The site on this target, a DUF2004 domain-containing protein from Eubacteriales, posed a problem of mixed chemistry. Aromatic side chains on a helix and neighbouring strands offered surface to bury, but acidic residues and an arginine lay among them, so a binder had to cover greasy patches without stranding charges. All structures and binding outcomes here were computed, not measured.

Target: MDAVGKMLDEAEKLAEKAKAAIKAALADEDSRYHSVVTFFMEFHRDDVGPDIAAELFPGTDPSKLSFGEMVDFLKLKRFGSLVDDEMEQQVFIMDMSFNPEITDELMVIYFDLNQEIFCITHES

Starting design: MDEERKETLRRAYKIVVKLFERYLRRHYSEPEMSESEKKIQEVLKLLYDAVVNGADEEEFRAILREVIELLREFDDDEDAEEVERML

Modelled complex:
Amino acid sequence: MDAVGKMLDEAEKLAEKAKAAIKAALADEDSRYHSVVTFFMEFHRDDVGPDIAAELFPGTDPSKLSFGEMVDFLKLKRFGSLVDDEMEQQVFIMDMSFNPEITDELMVIYFDLNQEIFCITHES
Amino acid sequence: MDEERKETLRRAYKIVVKLFERYLRRHYSEPEMSESEKKIQEVLKLLYDAVVNGADEEEFRAILREVIELLREFDDDEDAEEVERML
């Protein structure tokens, strides 16, 4: 199995790594990802409205969730690979959603071949 | 702040996030936050604060002008023109 196949087989492990990185960025105002991850959480808790927020975070009172607690609701939507034009090398891209049937907003995490995260961003 | 202005700020935010993503990919081997990245971060924070806390007409326009200036600095002229149309 080549390196690409090995990376894709580890998707659950890397999803947990991504969630840990998002939580760390939320907790650290000096993180380069702080603003992006915070805006993403604020949108889904506070901006979508109470009916949608209740659907995204079932079994909770969304108004009482911390942003860190919200991370545990992220689901892996897609994990794939491509050759990145800017880096000119193989990268892996993980799309995470609170619920792809309800929201088009994605937390997107880029991994290199060494399983290191080098970009956390927000796409819709 | 009315819903239309809030949606406009979200559109501007997504443009700056795309700039941020491009910057990170182009500079993926750089371990520390450059002065250029700090400028992007400052504008992202302005947009977030305005969406959460509200912005009057003057603040709204000032923030959009900051976004335009940032995009021009990175030579993203098409995106800068898009934000100019939001004013």

The binder, 87 residues long, met the target with two helices and their connecting loop. A script chose the substitutions, applying each set to the running best, initially the starting design.

## Design 1: E37W, Q41S

With E37W and Q41S in the second helix, predicted binding was far weaker than that of the running best. Binder E37 had formed a salt bridge with target R32, while Q41 hydrogen-bonded to that arginine's backbone. Tryptophan has no charge and serine has little reach, which may explain why no reliable pose emerged.

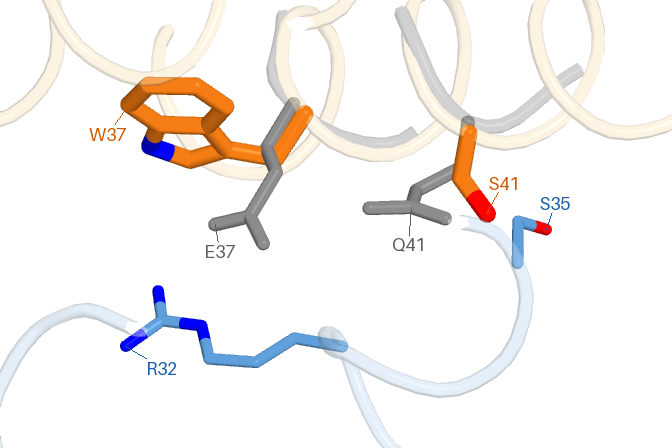
E37W and Q41S overlaid on the earlier pose near target R32 and S35, with old side chains gray, new ones orange and target residues blue. In every panel, a dashed line is a polar contact in that particular model; the text goes by what most predictions agree on, which may be fewer bonds.

## Design 2: E21Y, L24E, E37H, L44I

Together, E21Y, L24E, E37H and L44I were a large step backward in predicted binding. Binder Y21 kept the hydrogen bond to target Y110 but lost T121, and I44 settled against target S35. The salt bridge to target R32 passed from position 37 to E24, placing a charge beside target C119, where leucine was plausibly a better fit.

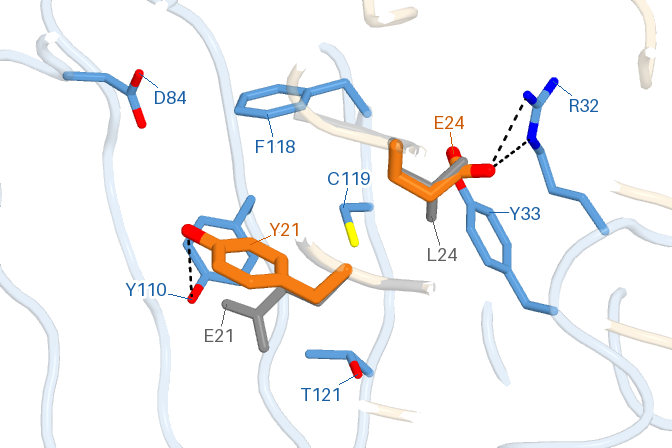
E21Y and L24E among target R32, Y33, D84, Y110, F118, C119 and T121.

## Design 3: E37K, Q41L

Next to the running best, the E37K, Q41L variant was predicted to bind far worse. Its placement was uncertain, but lysine would be expected to repel target R32, and leucine's side chain cannot hydrogen-bond to that residue's backbone.

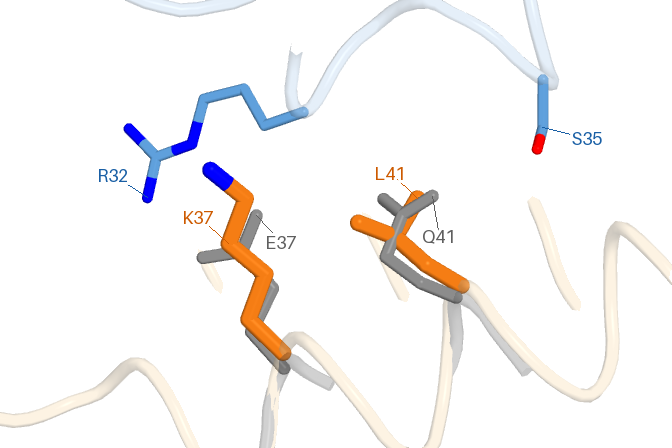
E37K and Q41L overlaid on the earlier pose near target R32 and S35.

## Design 4: E21R, L24F, L47D, Y48W

The bottom line on E21R, L24F, L47D and Y48W was much poorer predicted binding. The binder adopted a different pose. Its F24 lay against target L82, V91, I93 and Y110, while W48 met target R32 instead of T38, F39 and E42. R21 and D47 only grazed the target. The larger rings may have fitted the original arrangement badly.

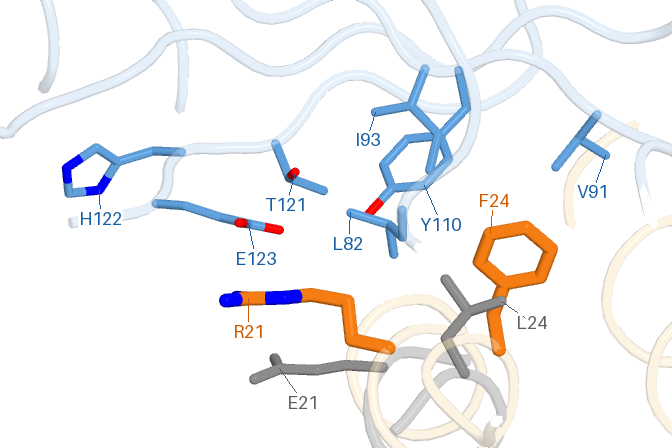
L24F and E21R, with the old binder overlaid on the new pose, near target L82, V91, I93, Y110 and T121 to E123.

## Design 5: K14L, E21K, Q41N, A50G

K14L, E21K, Q41N and A50G likely made the binder neither tighter nor looser. K21 turned a like-charge pairing with target E123 into a salt bridge, and L14 traded a salt bridge with target E105 for packing on H122 and S124. The shorter N41 lost the hydrogen bond to target R32, and position 50 made no lasting contact. Gains and losses may have cancelled, and the starting design stayed.

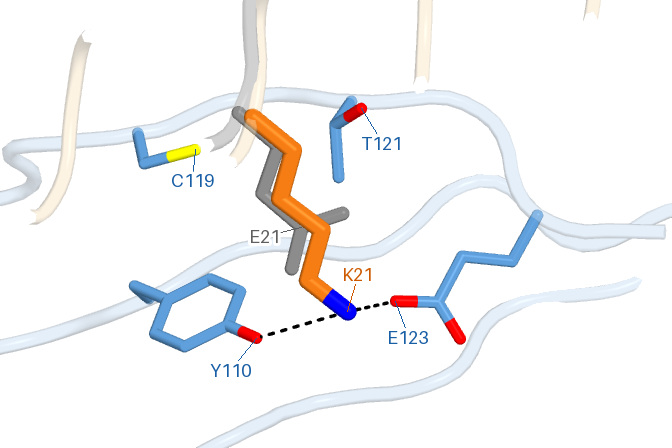
E21K beside target Y110, C119, T121 and E123.

## Design 6: F20K, E21F, E30I, K45L

For F20K, E21F, E30I and K45L, the computed verdict was strongly detrimental. Binder F20 had rested on target Y33 and V36, whereas lysine bonded to the backbone of target R32. F21 still packed on target Y110 but could not hydrogen-bond to it. New contacts from I30 to target R32 and L45 to target S35 apparently did not compensate.

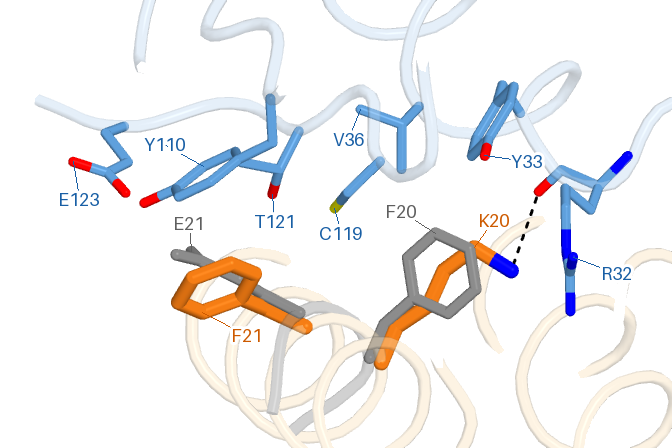
E21F and F20K among target R32, Y33, V36, Y110, C119, T121 and E123.

## Design 7: E21N, E30Q

With E21N and E30Q, predicted binding was on par with the running best, which was retained. Asparagine gave up contact with target Y110 but removed the negative charge near target E123, possibly an even trade. Binder position 30, in the loop, still only brushed target R32.

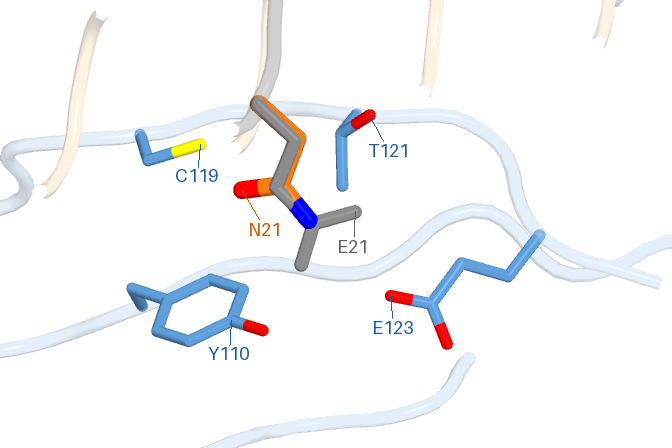
E21N beside target Y110, C119, T121 and E123.

## Design 8: Y13M, K14N, E30W, V51M

In predicted binding, Y13M, K14N, E30W and V51M were a major setback. Binder Y13 and V51 had both covered target F39, and K14 had paired with target E105. Disturbing these together may have been too much, though without a dependable pose the cause stayed open.

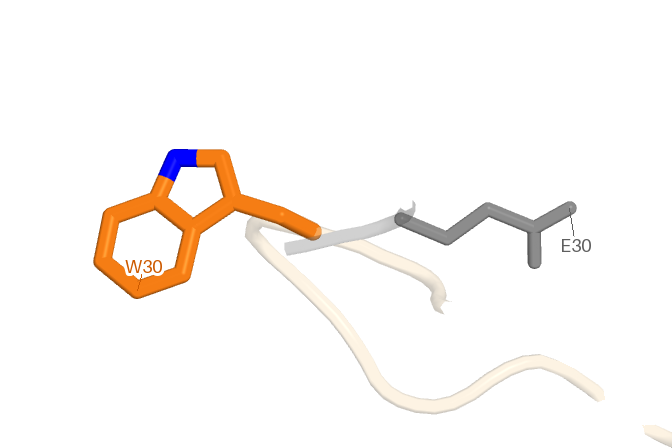
E30W overlaid on the earlier pose, with no target residue close enough to draw.

## Design 9: Y13H, E21K

The Y13H, E21K variant was predicted to bind about as well as the running best. Binder H13 kept target F39 and added H122, and K21 again paired with target E123. These attractive-looking contacts did not explain the flat result, and neither substitution was carried forward.

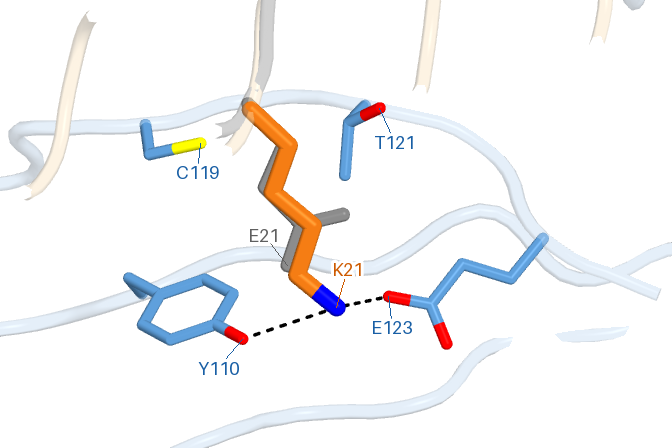
E21K near target Y110, C119, T121 and E123.

## Design 10: Y13H, K14L, V17A, E30N

The bottom line on Y13H, K14L, V17A and E30N was improved predicted binding, and all four were carried forward. Binder L14 left target E105 to lie along H122, E123 and S124, while H13 stayed on target F39. Position 17 exchanged packing on target H122 for a backbone hydrogen bond to T121, perhaps because alanine let the helix approach more closely. N30 made no steady contact, but binder Y28 gained a hydrogen bond to target D112. No single substitution could be credited.

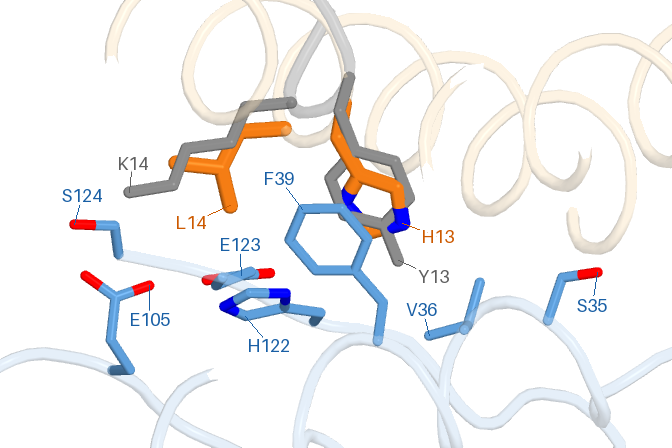
K14L and Y13H among target S35, V36, F39, E105, H122, E123 and S124.

## Design 11: H13V, E21Y, Y28I, Q41D

H13V, E21Y, Y28I and Q41D likely made a far looser binder than the new running best. No trustworthy pose was found. Isoleucine removed the binder ring that had packed on target M87 and F118, along with its hydrogen bond to D112. Contacts from positions 13, 21 and 41 to target F39, Y110 and R32, respectively, were also at stake.

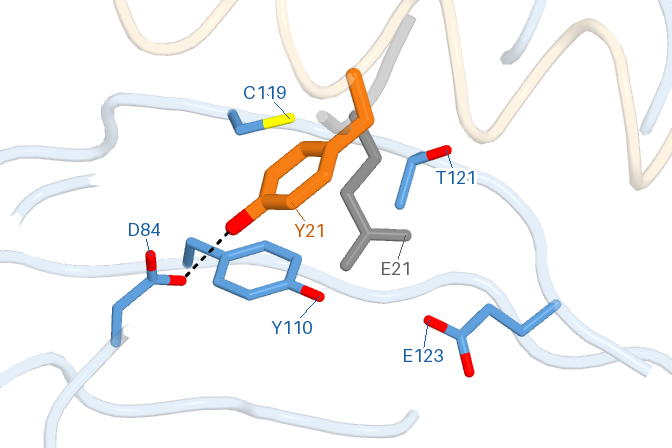
E21Y beside target D84, Y110, C119, T121 and E123.

## Design 12: E21D, L24S, P31F, E37Q

Modelling judged E21D, L24S, P31F and E37Q highly detrimental. Serine removed most of the side chain that had covered target C119, and glutamine could not keep the salt bridge to target R32. Either might have mattered, but the binder could not be placed reliably.

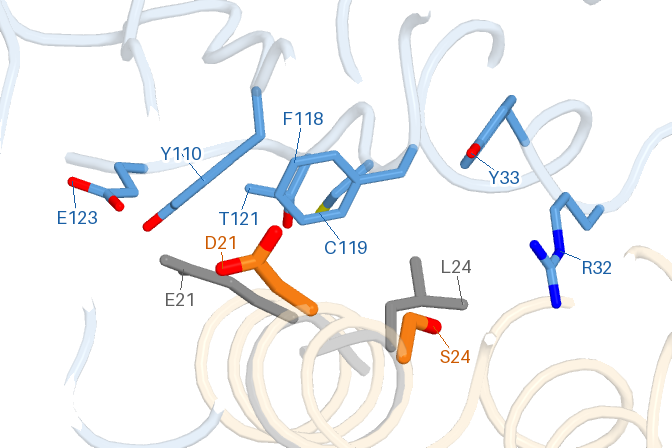
E21D and L24S overlaid on the earlier pose near target R32, Y33, Y110, F118, C119, T121 and E123.

## Design 13: E32P, E37M, L47A, V51I

With E32P, E37M, L47A and V51I, predicted binding was far weaker, and the pose was unresolved. Binder E32 and L47 had made little or no target contact, and V51I was a conservative change at target F39. Losing E37's charge opposite target R32 was a natural suspect, although effects on the binder's fold were also possible.

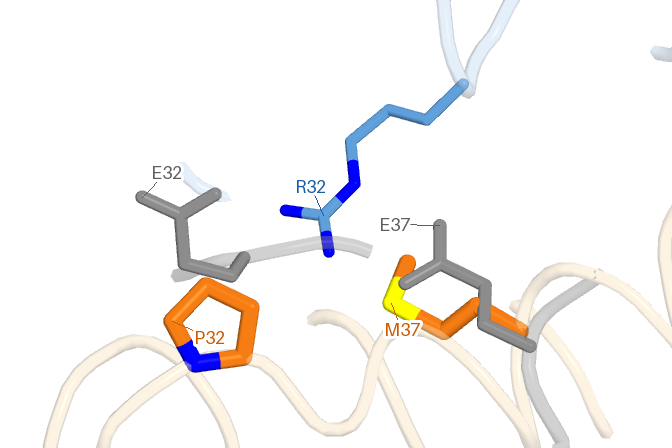
E37M and E32P overlaid on the earlier pose near target R32.

## Design 14: L14M, V52I

L14M and V52I were a step backward in predicted binding. Both kept their partners, target H122 to S124 for M14 and target E42 for I52. However, binder A17 lost its hydrogen bond to target T121, and binder F20 slipped off target V36, suggesting that the new shapes shifted the fit.

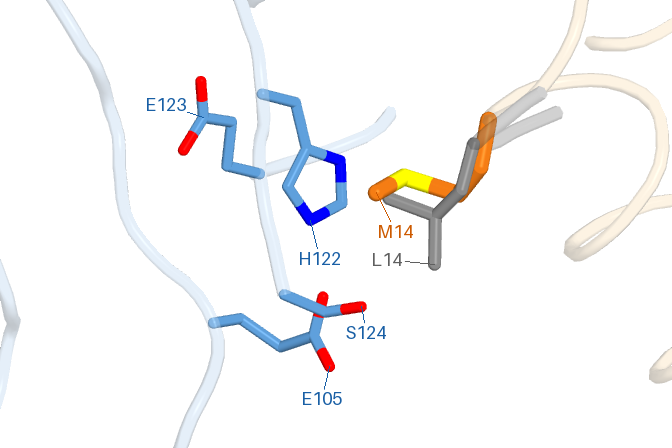
L14M beside target E105, H122, E123 and S124.

## Design 15: E21P, R26E

The E21P, R26E variant was predicted to bind far worse than the running best. Proline, which tends to disrupt helices, lost target Y110 and C119 and scarcely reached T121. Reversing the charge at binder position 26 removed a salt bridge to target E86, probably an added cost beside such an acidic loop.

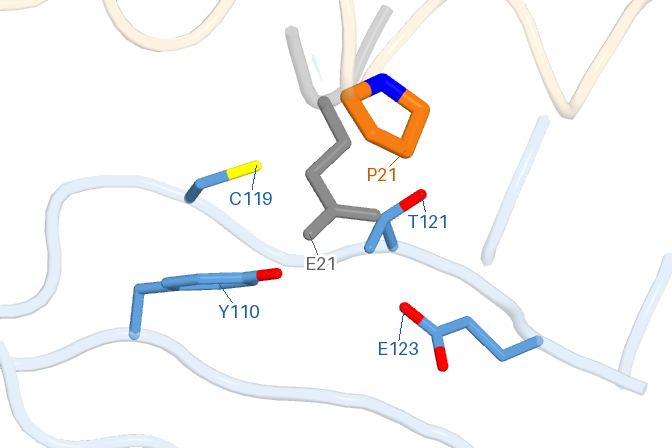
E21P beside target Y110, C119, T121 and E123.

## Design 16: L24F, Q41A, L44A, K45E

The upshot of L24F, Q41A, L44A and K45E was much poorer predicted binding, with no convincing pose. The alanines removed side chains that had engaged target R32 and V36, while phenylalanine may have crowded the space by target C119. Binder K45 had hardly touched the target.

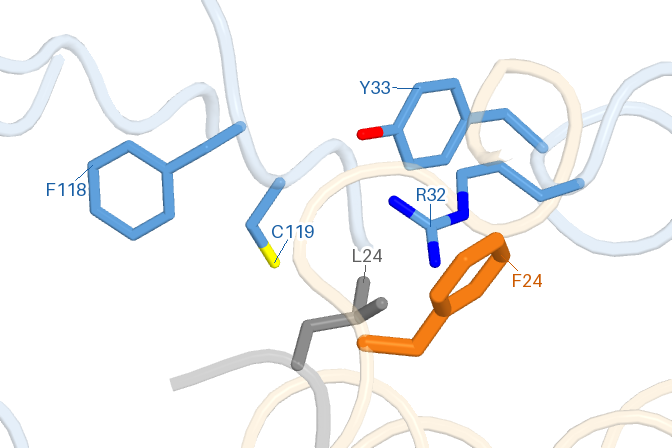
L24F overlaid on the earlier pose near target R32, Y33, F118 and C119.

## Design 17: R10H, E21K

R10H and E21K likely made the binder tighter, and both were carried forward. H10 gave up arginine's salt bridge to target D47, kept F39 and F43, and hydrogen-bonded to E105. K21 formed a salt bridge with target E123, and binder H13 gained a hydrogen bond to target H122. Since E21K had appeared in two neutral designs, any benefit from it seemed to depend on its neighbours.

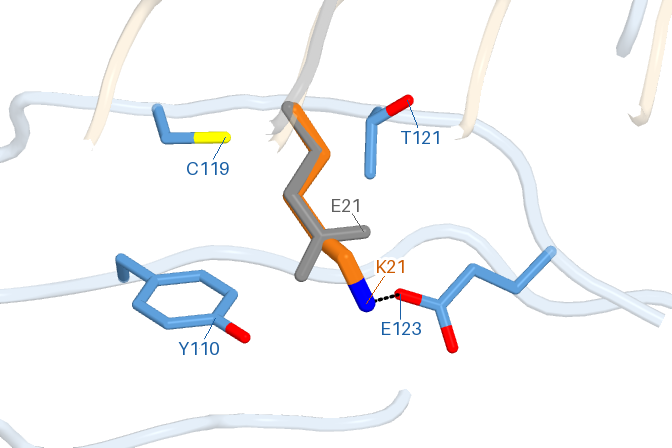
E21K with target Y110, C119, T121 and E123.

## Design 18: H10R, L14K

The computed verdict on H10R and L14K was detrimental. These reversions restored the binder's salt bridges to target D47 and E105, but H13 lost target H122 and A17 lost its hydrogen bond to target T121. A close fit along that strand appeared to be worth more than the recovered charge pairs.

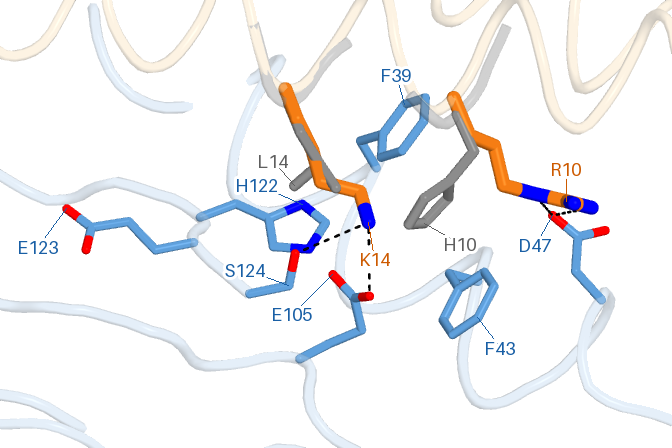
H10R and L14K among target F39, F43, D47, E105, H122, E123 and S124.

## What the target wants

The overall best was design 17, carrying R10H, Y13H, K14L, V17A, E21K and E30N. It had a confidently modelled interface and was predicted to bind far better than the starting design.

Final design: MDEERKETLHRAHLIVAKLFKRYLRRHYSNPEMSESEKKIQEVLKLLYDAVVNGADEEEFRAILREVIELLREFDDDEDAEEVERML

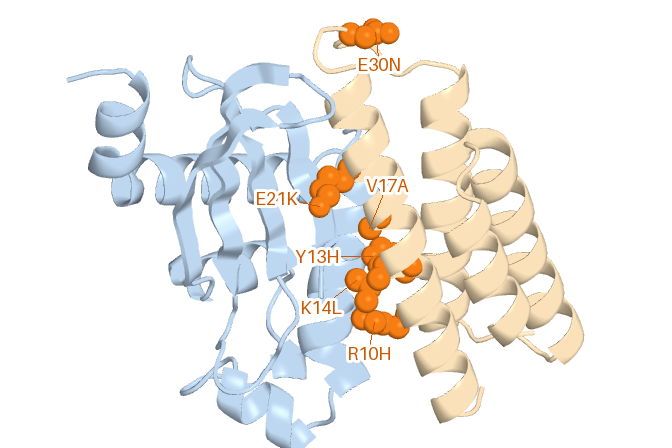
The final complex, with the target pale blue, the binder pale orange and side chains that differ from the start as orange spheres.

The predictions favored a first helix fitted closely to the target's T121 to S124 stretch, with histidines at binder positions 10 and 13, leucine at 14, a small residue at 17 and lysine at 21 facing target E123. These gains came in combinations, so individual contributions remained uncertain.

They also favored keeping the binder's hydrophobic cover: F20 on target Y33 and V36, L24 on C119, Y28 on M87 and F118, and Y48 and V51 on F39. Binder R25 and R26 complemented the acidic target residues D84 to E86, while E37 and Q41 held target R32.

The changes to avoid, by these predictions, were replacing binder L24 or E37, which always accompanied a large loss though never tested alone, and putting proline or an aromatic ring at 21. Extra salt bridges were no guarantee of improvement when they came at the expense of close packing.